Mutating a nanobody against chymotrypsin inhibitor-2

The target was chymotrypsin inhibitor-2 from Pooideae grasses: MSSVKKKPEGGNTDAAHHHSQKTEWPELVGKSVEEARKVILQDKPEARIIVLPLGTIVTMEYRIDRVRLFVDRLNTIAQVPRVG

The starting nanobody (VHH) was: QVQLQESGGGLVQAGGSLRLSCAASGGTFRIFTMGWFRQAPGKEREFVAASQWVIDETYYADSVRGRFTISRDNAKNTVYLEMNSLKPEDTAVYYCAADPEGLYFPSKPEDYSFWGQGTQVTVSS

Numbering runs sequentially along each chain and does not follow an antibody scheme. The site comprised target strand residues R48 to P53, R66 and V71, helix residues V33, E34 and R37, and loop residues T56 and N75. Nothing here was measured at the bench, as every structure and every verdict on binding came from computation.

At the start, the binder's CDR1 residue F32 rested on target L52 and P53. In CDR2, V54 lay against target V51, L52 and P53, while I55 touched V33 and N75 and formed a backbone hydrogen bond to the latter. In CDR3, E101 made salt bridges with target R48, R63 and R66, and L103 leaned on R48 and I50. Binder G102 and Y104 hydrogen-bonded backbone to backbone with target V51 and I49 respectively, and Y104 also contacted V33, R37, I49 and V51. Each design was built on, and compared with, the best one so far, called the incumbent.

1. V54→F and I55→Q, both in CDR2, were together predicted to stabilize the complex. The phenylalanine kept the valine's contact with target V51 but exchanged L52 and P53 for V33, V71 and N75. Q55 only grazed N75, giving up the isoleucine's packing and backbone hydrogen bond. Nearby, binder W53 gained contact with target V51 and a hydrogen bond to its backbone, and I31 met P53 as F32 left L52 and P53. An aromatic ring plausibly covered the target's cluster of valines better than a short side chain could, although this design alone could not divide the credit. Both mutations were carried forward.

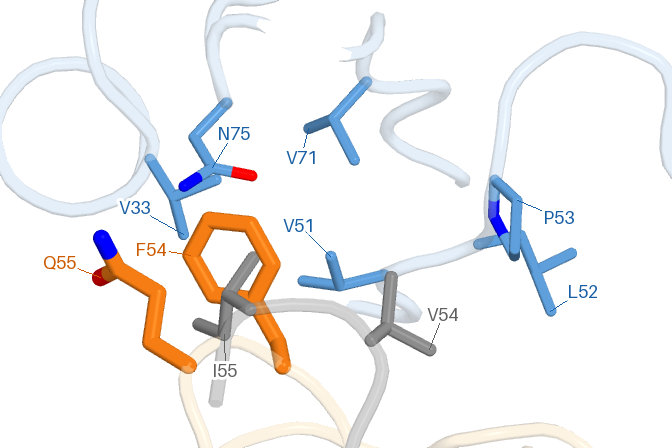
V54→F and I55→Q beside target V33, V51, L52, P53, V71 and N75, with old side chains in gray, new ones in orange and target residues in blue. In every panel, a dashed line is a polar contact in that particular model; the description keeps to bonds found in a majority of the models.

2. G102→N and D111→I, both in CDR3, were predicted to be very harmful. In the incumbent, G102 had paired with the backbone of target V51, and D111 had formed a salt bridge with target R48. The variant could not be placed reliably on the target, so there were no new contacts to read. Asparagine may have crowded the close backbone approach, and isoleucine could not pair with an arginine's charge. Either might have been responsible, and neither was kept.

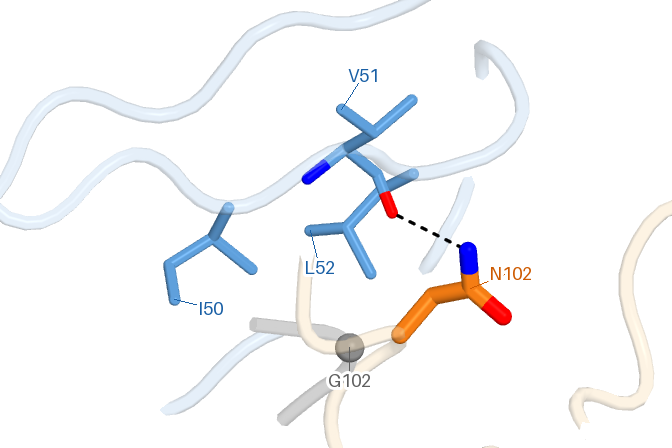
G102→N beside target I50, V51 and L52.

3. With P100→S and F105→L in CDR3, the design outperformed the incumbent in silico. Position 100 had no lasting contact with the target as either residue, and L105 gave up the phenylalanine's contact with target R37. Elsewhere, binder F32 returned to target L52, I31 left P53, and E101 regained a salt bridge with R48 while losing an unfavorable closeness to target E61, another acid. The benefit therefore seemed indirect, perhaps because the altered loop presented E101 better. This became the incumbent, with neither mutation separately credited.

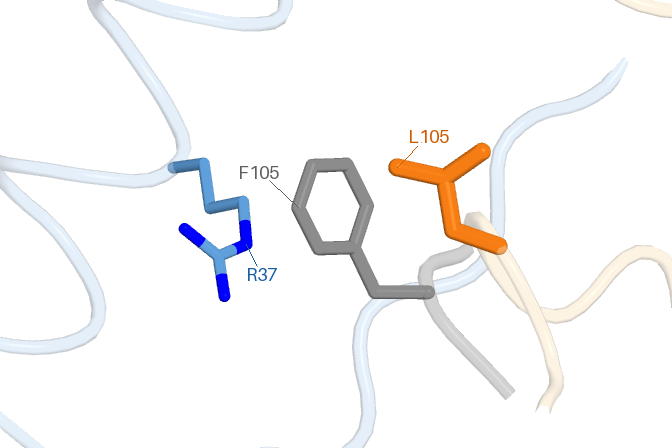
F105→L beside target R37.

4. Q52→N in CDR2 and Y104→L in CDR3 were predicted to diminish binding sharply. Binder position 52 made no consistent target contact before or after. L104 retained the backbone bond to target I49 and contact with R37, I49 and V51, but it lost the tyrosine's contact with V33 and E34, including a hydrogen bond to E34. Binder W53 and F54 also came off target V71, and E101 again sat near E61. Leucine lacks the reach and hydroxyl that let tyrosine bridge strand and helix, which made it the likelier cause, though Q52→N could have disturbed CDR2. The incumbent stayed.

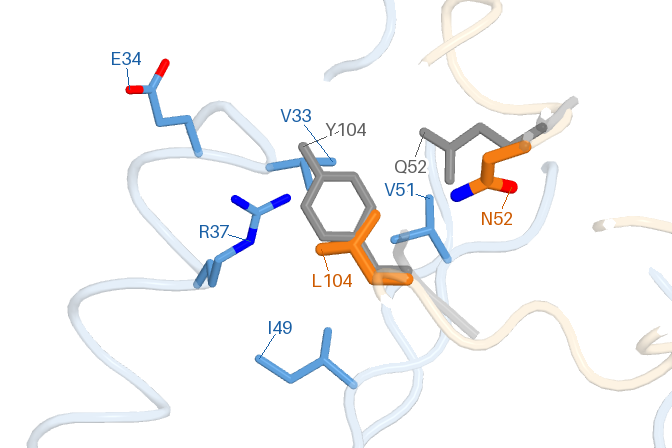
Y104→L and Q52→N with target V33, E34, R37, I49 and V51.

5. F54→W in CDR2 and L103→W in CDR3 were predicted to destabilize the complex severely. W54 held on to target V51 and V71 and picked up P53, but lost V33 and N75. W103 touched the same target residues as the leucine, R48 and I50. Meanwhile, binder E101 lost its salt bridge with R48, and Y104 its packing against E34. The extra bulk at one or both positions may have nudged the loops out of place, and the pair was dropped.

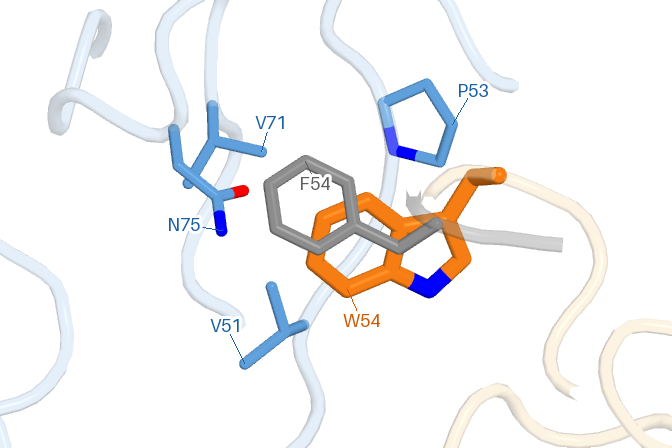
F54→W with target V51, P53, V71 and N75, the old binder laid onto the new pose.

6. On its own, G102→W underperformed by a wide margin in silico. The glycine had hydrogen-bonded to the backbone of target V51, whereas the tryptophan variant yielded no trustworthy binding arrangement. Glycine has no side chain to accommodate and can adopt backbone angles that other residues find costly. Either property could explain why this position tolerated tryptophan so poorly, and either would fit the asparagine result in design 2. G102 was retained.

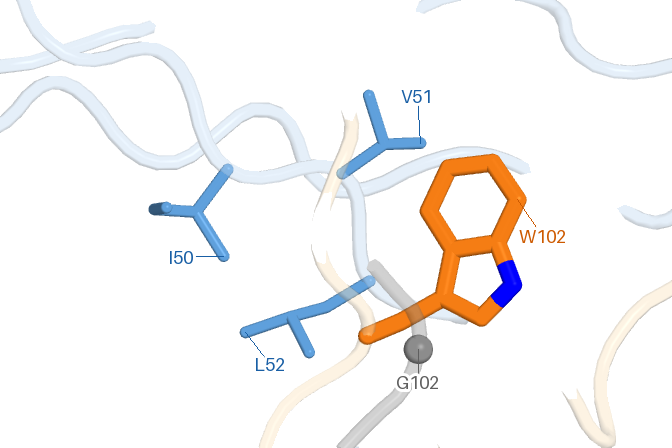
G102→W beside target I50, V51 and L52.

7. The reversion F54→V was predicted to be harmful. Where the phenylalanine had spanned target V33, V51, V71 and N75, valine reached only V51. Because nothing else was mutated, this showed that phenylalanine was preferred in this background, probably for the additional hydrophobic surface it buried. It also supported a role for V54→F in the gain of design 1. The incumbent kept F54.

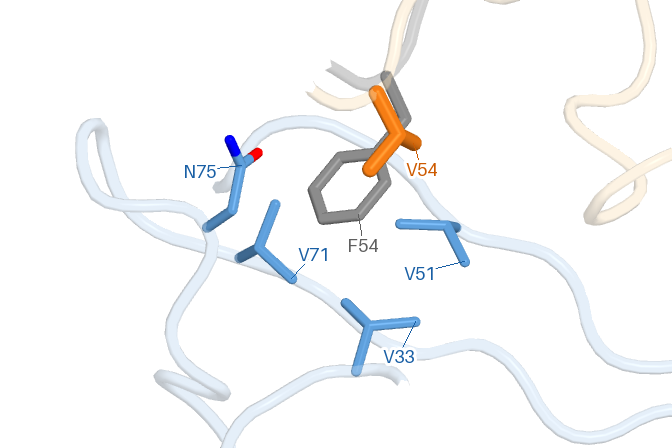
F54→V with target V33, V51, V71 and N75.

8. F54→Y was predicted to be harmless, leaving the design about level with the incumbent. Tyrosine covered the same target residues, V33, V51, V71 and N75, although binder Y104 lost its packing against target E34. The shared six-membered ring appeared to do the work, and the added hydroxyl brought no evident benefit. With no advantage to the swap, F54 stayed.

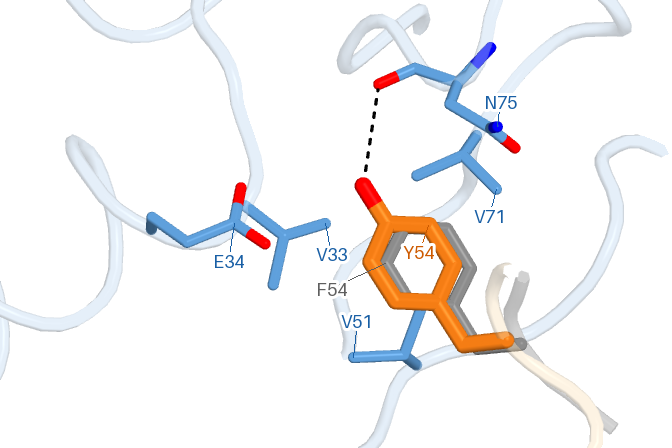
F54→Y with target V33, E34, V51, V71 and N75.

9. L103→V in CDR3 was predicted to boost binding. Leucine had rested on target R48 and I50, while valine kept only I50, so the contacts alone did not explain the gain. One possibility was that valine, which is branched close to the backbone and favors extended conformations, suited a segment whose neighbors G102 and Y104 paired with the target strand. Its smaller size may also have left more room around R48. The V103 design became the incumbent.

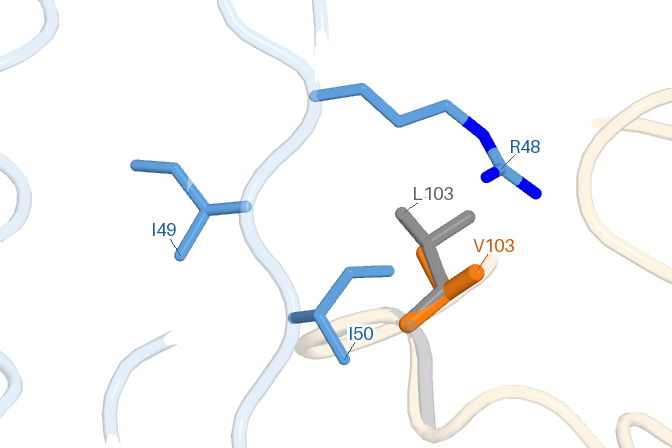
L103→V beside target R48, I49 and I50.

10. W53→Q in CDR2 and E101→Y in CDR3 were predicted to be highly harmful. W53 had lain across target V51, L52, P53 and V71 and hydrogen-bonded to the V51 backbone. E101 had made salt bridges with target R48 and R66 and touched I50. No dependable model of the complex emerged for the variant. Glutamine removed a broad hydrophobic face and tyrosine removed the charge that complemented the arginines, so either change could have been costly. Both were discarded.

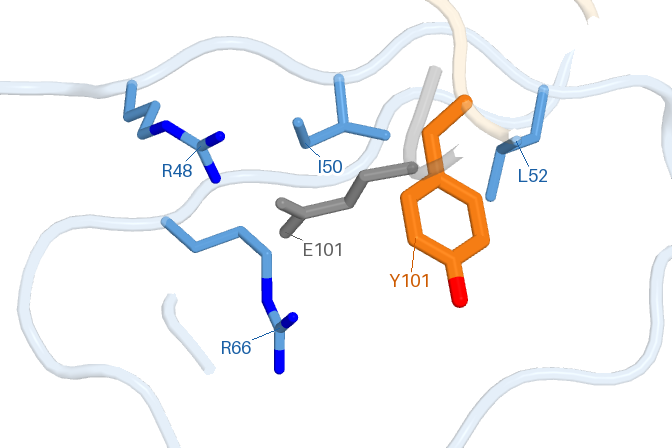
E101→Y with target R48, I50, L52 and R66, the variant laid onto the earlier design's pose.

11. The design carrying F54→M and Y104→R underperformed badly in silico. Its position on the target was too uncertain to assign contacts. The mutations removed both the ring that had covered target V33, V51 and V71 and the one that had joined the helix to the strand. Flexible methionine may have been a poor stand-in for phenylalanine, and arginine would have brought a positive charge near target R37, but their effects could not be separated. The incumbent was unchanged.

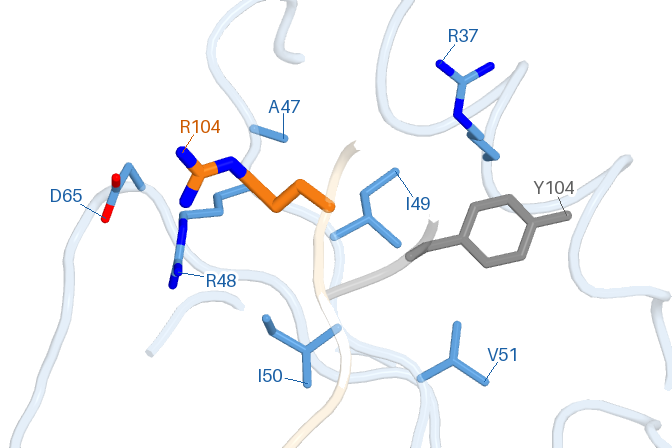
Y104→R with target R37, A47, R48, I49, I50, V51 and D65, the variant laid onto the earlier design's pose.

12. The single mutation G102→I was predicted to destabilize the complex greatly. In place of the incumbent's backbone pairing with target V51, there was again no credible bound structure. Polar, aromatic and branched aliphatic replacements had now all fared poorly, the latter two without an accompanying mutation. That pointed to a need for glycine's small size or backbone freedom, and G102 remained.

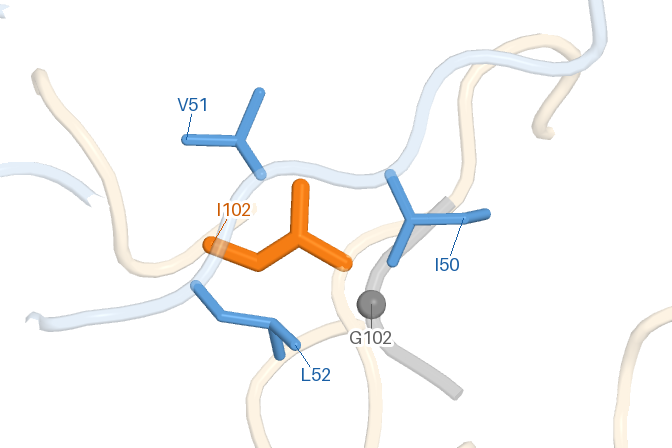
G102→I beside target I50, V51 and L52.

13. For F54→I together with E101→D, binding was predicted to diminish steeply. I54 touched target V51 and N75 but missed V33 and V71, much as valine had. D101 kept the salt bridge with target R48 but lost the one with R66, along with the contact with I50. Aspartate carries the same charge as glutamate on a side chain one carbon shorter, so reach seemed to matter as well as charge. The share of each mutation was unresolved, and neither was adopted.

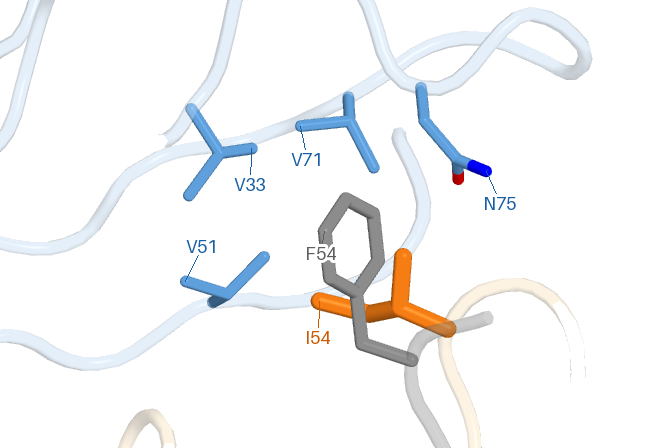
F54→I with target V33, V51, V71 and N75.

14. R30→S in CDR1 and F54→V in CDR2 underperformed heavily in silico. R30 had only brushed target P53, and serine made no persistent contact. V54 reached target V51 and N75 but not V33 or V71. Binder F32 gained P53, yet W53 lost its hydrogen bond to the V51 backbone, and E101 lost both I50 and its salt bridge with R66. The drop was larger than for F54→V alone in design 7, so R30→S may have contributed, though the incumbent had also changed in between. This pair was set aside.

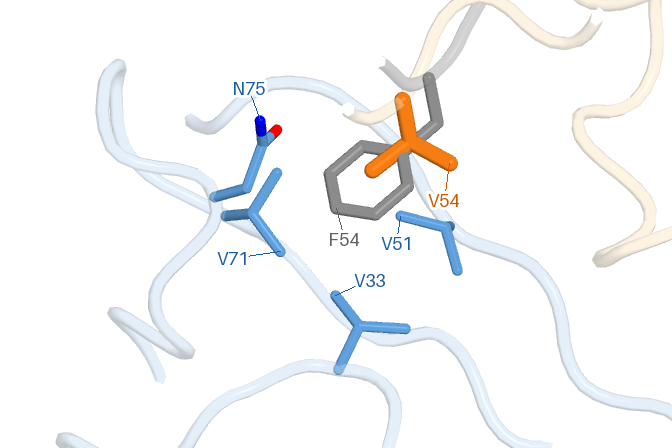
F54→V with target V33, V51, V71 and N75.

15. F54→N and Y104→G were predicted to be very harmful in combination. The variant had no well-defined placement on the target. Asparagine offered a small polar group where phenylalanine had covered the target's valines, and glycine left no side chain to reach target V33, E34 or R37. As in design 11, losing both aromatic rings probably removed too much packing, without showing which mattered more. The incumbent stood.

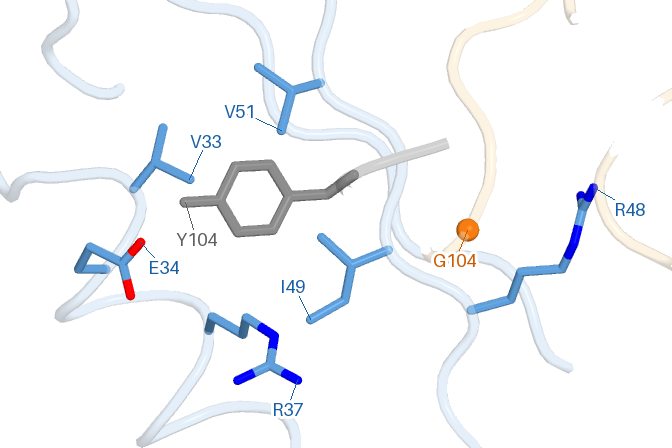
Y104→G with target V33, E34, R37, R48, I49 and V51, the variant laid onto the earlier design's pose.

16. Q55→I in CDR2 and V103→S in CDR3 were predicted to destabilize the complex substantially. The restored I55 sat against target N75, which glutamine had only skimmed, but S103 came only lightly into contact with target I49 and I50, where valine had nestled against I50. Binder F54 gained target P53, while W53 lost V51, L52 and its hydrogen bond to the V51 backbone. Serine may have been too small and polar to cover I50, or I55 may have shifted CDR2. Neither mutation was kept.

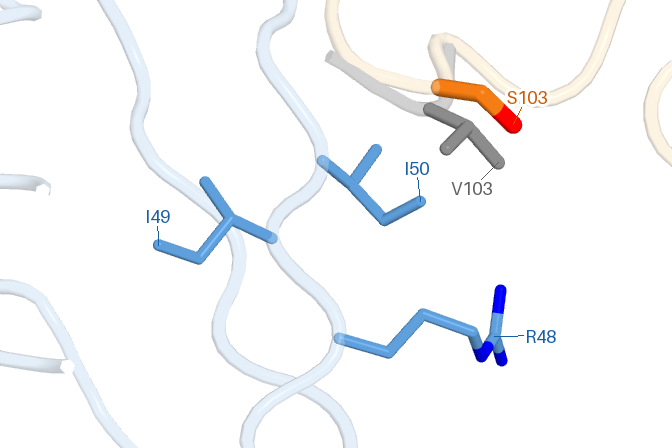
V103→S beside target R48, I49 and I50.

The best design overall was design 9, carrying V54→F, I55→Q, P100→S, L103→V and F105→L. It far outperformed the starting nanobody in silico, and its interface was predicted with confidence.

Its sequence was: QVQLQESGGGLVQAGGSLRLSCAASGGTFRIFTMGWFRQAPGKEREFVAASQWFQDETYYADSVRGRFTISRDNAKNTVYLEMNSLKPEDTAVYYCAADSEGVYLPSKPEDYSFWGQGTQVTVSS

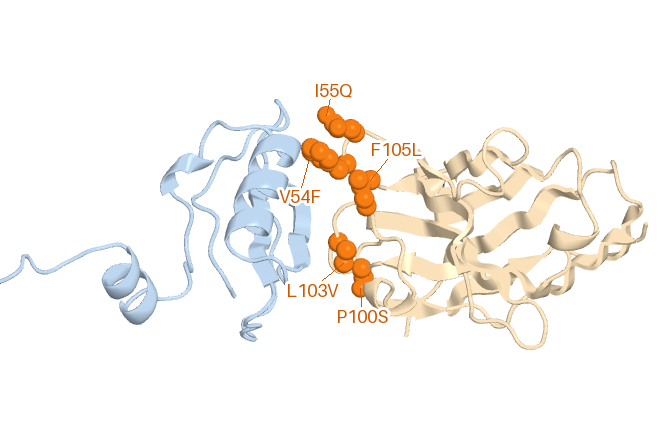
The whole final complex, with the target in pale blue, the binder in pale orange and the side chains that differ from the start as orange spheres.

The predictions favored a binder whose CDR3 paired with the target strand at I49 and V51, with aromatic side chains covering the neighboring hydrophobic surface. The clearest preferences came from single mutations: glycine at binder position 102, phenylalanine or tyrosine at 54 to span target V33, V51 and V71, and valine over leucine at 103 against target I50.

The contacts and paired mutations also supported, less directly, keeping binder W53 across target V51 to P53, E101 for its reach to both R48 and R66, and Y104 for linking the strand to V33, E34 and R37 on the helix. Binder F32 added a contact with target L52. The predictions argued against adding a side chain at 102 or shrinking 54 to valine. With the caveat that these were only tried in pairs, they also disfavored tryptophan at 54 or 103, serine at 103, shortening or neutralizing E101, and removing the aromatic ring at 53 or 104.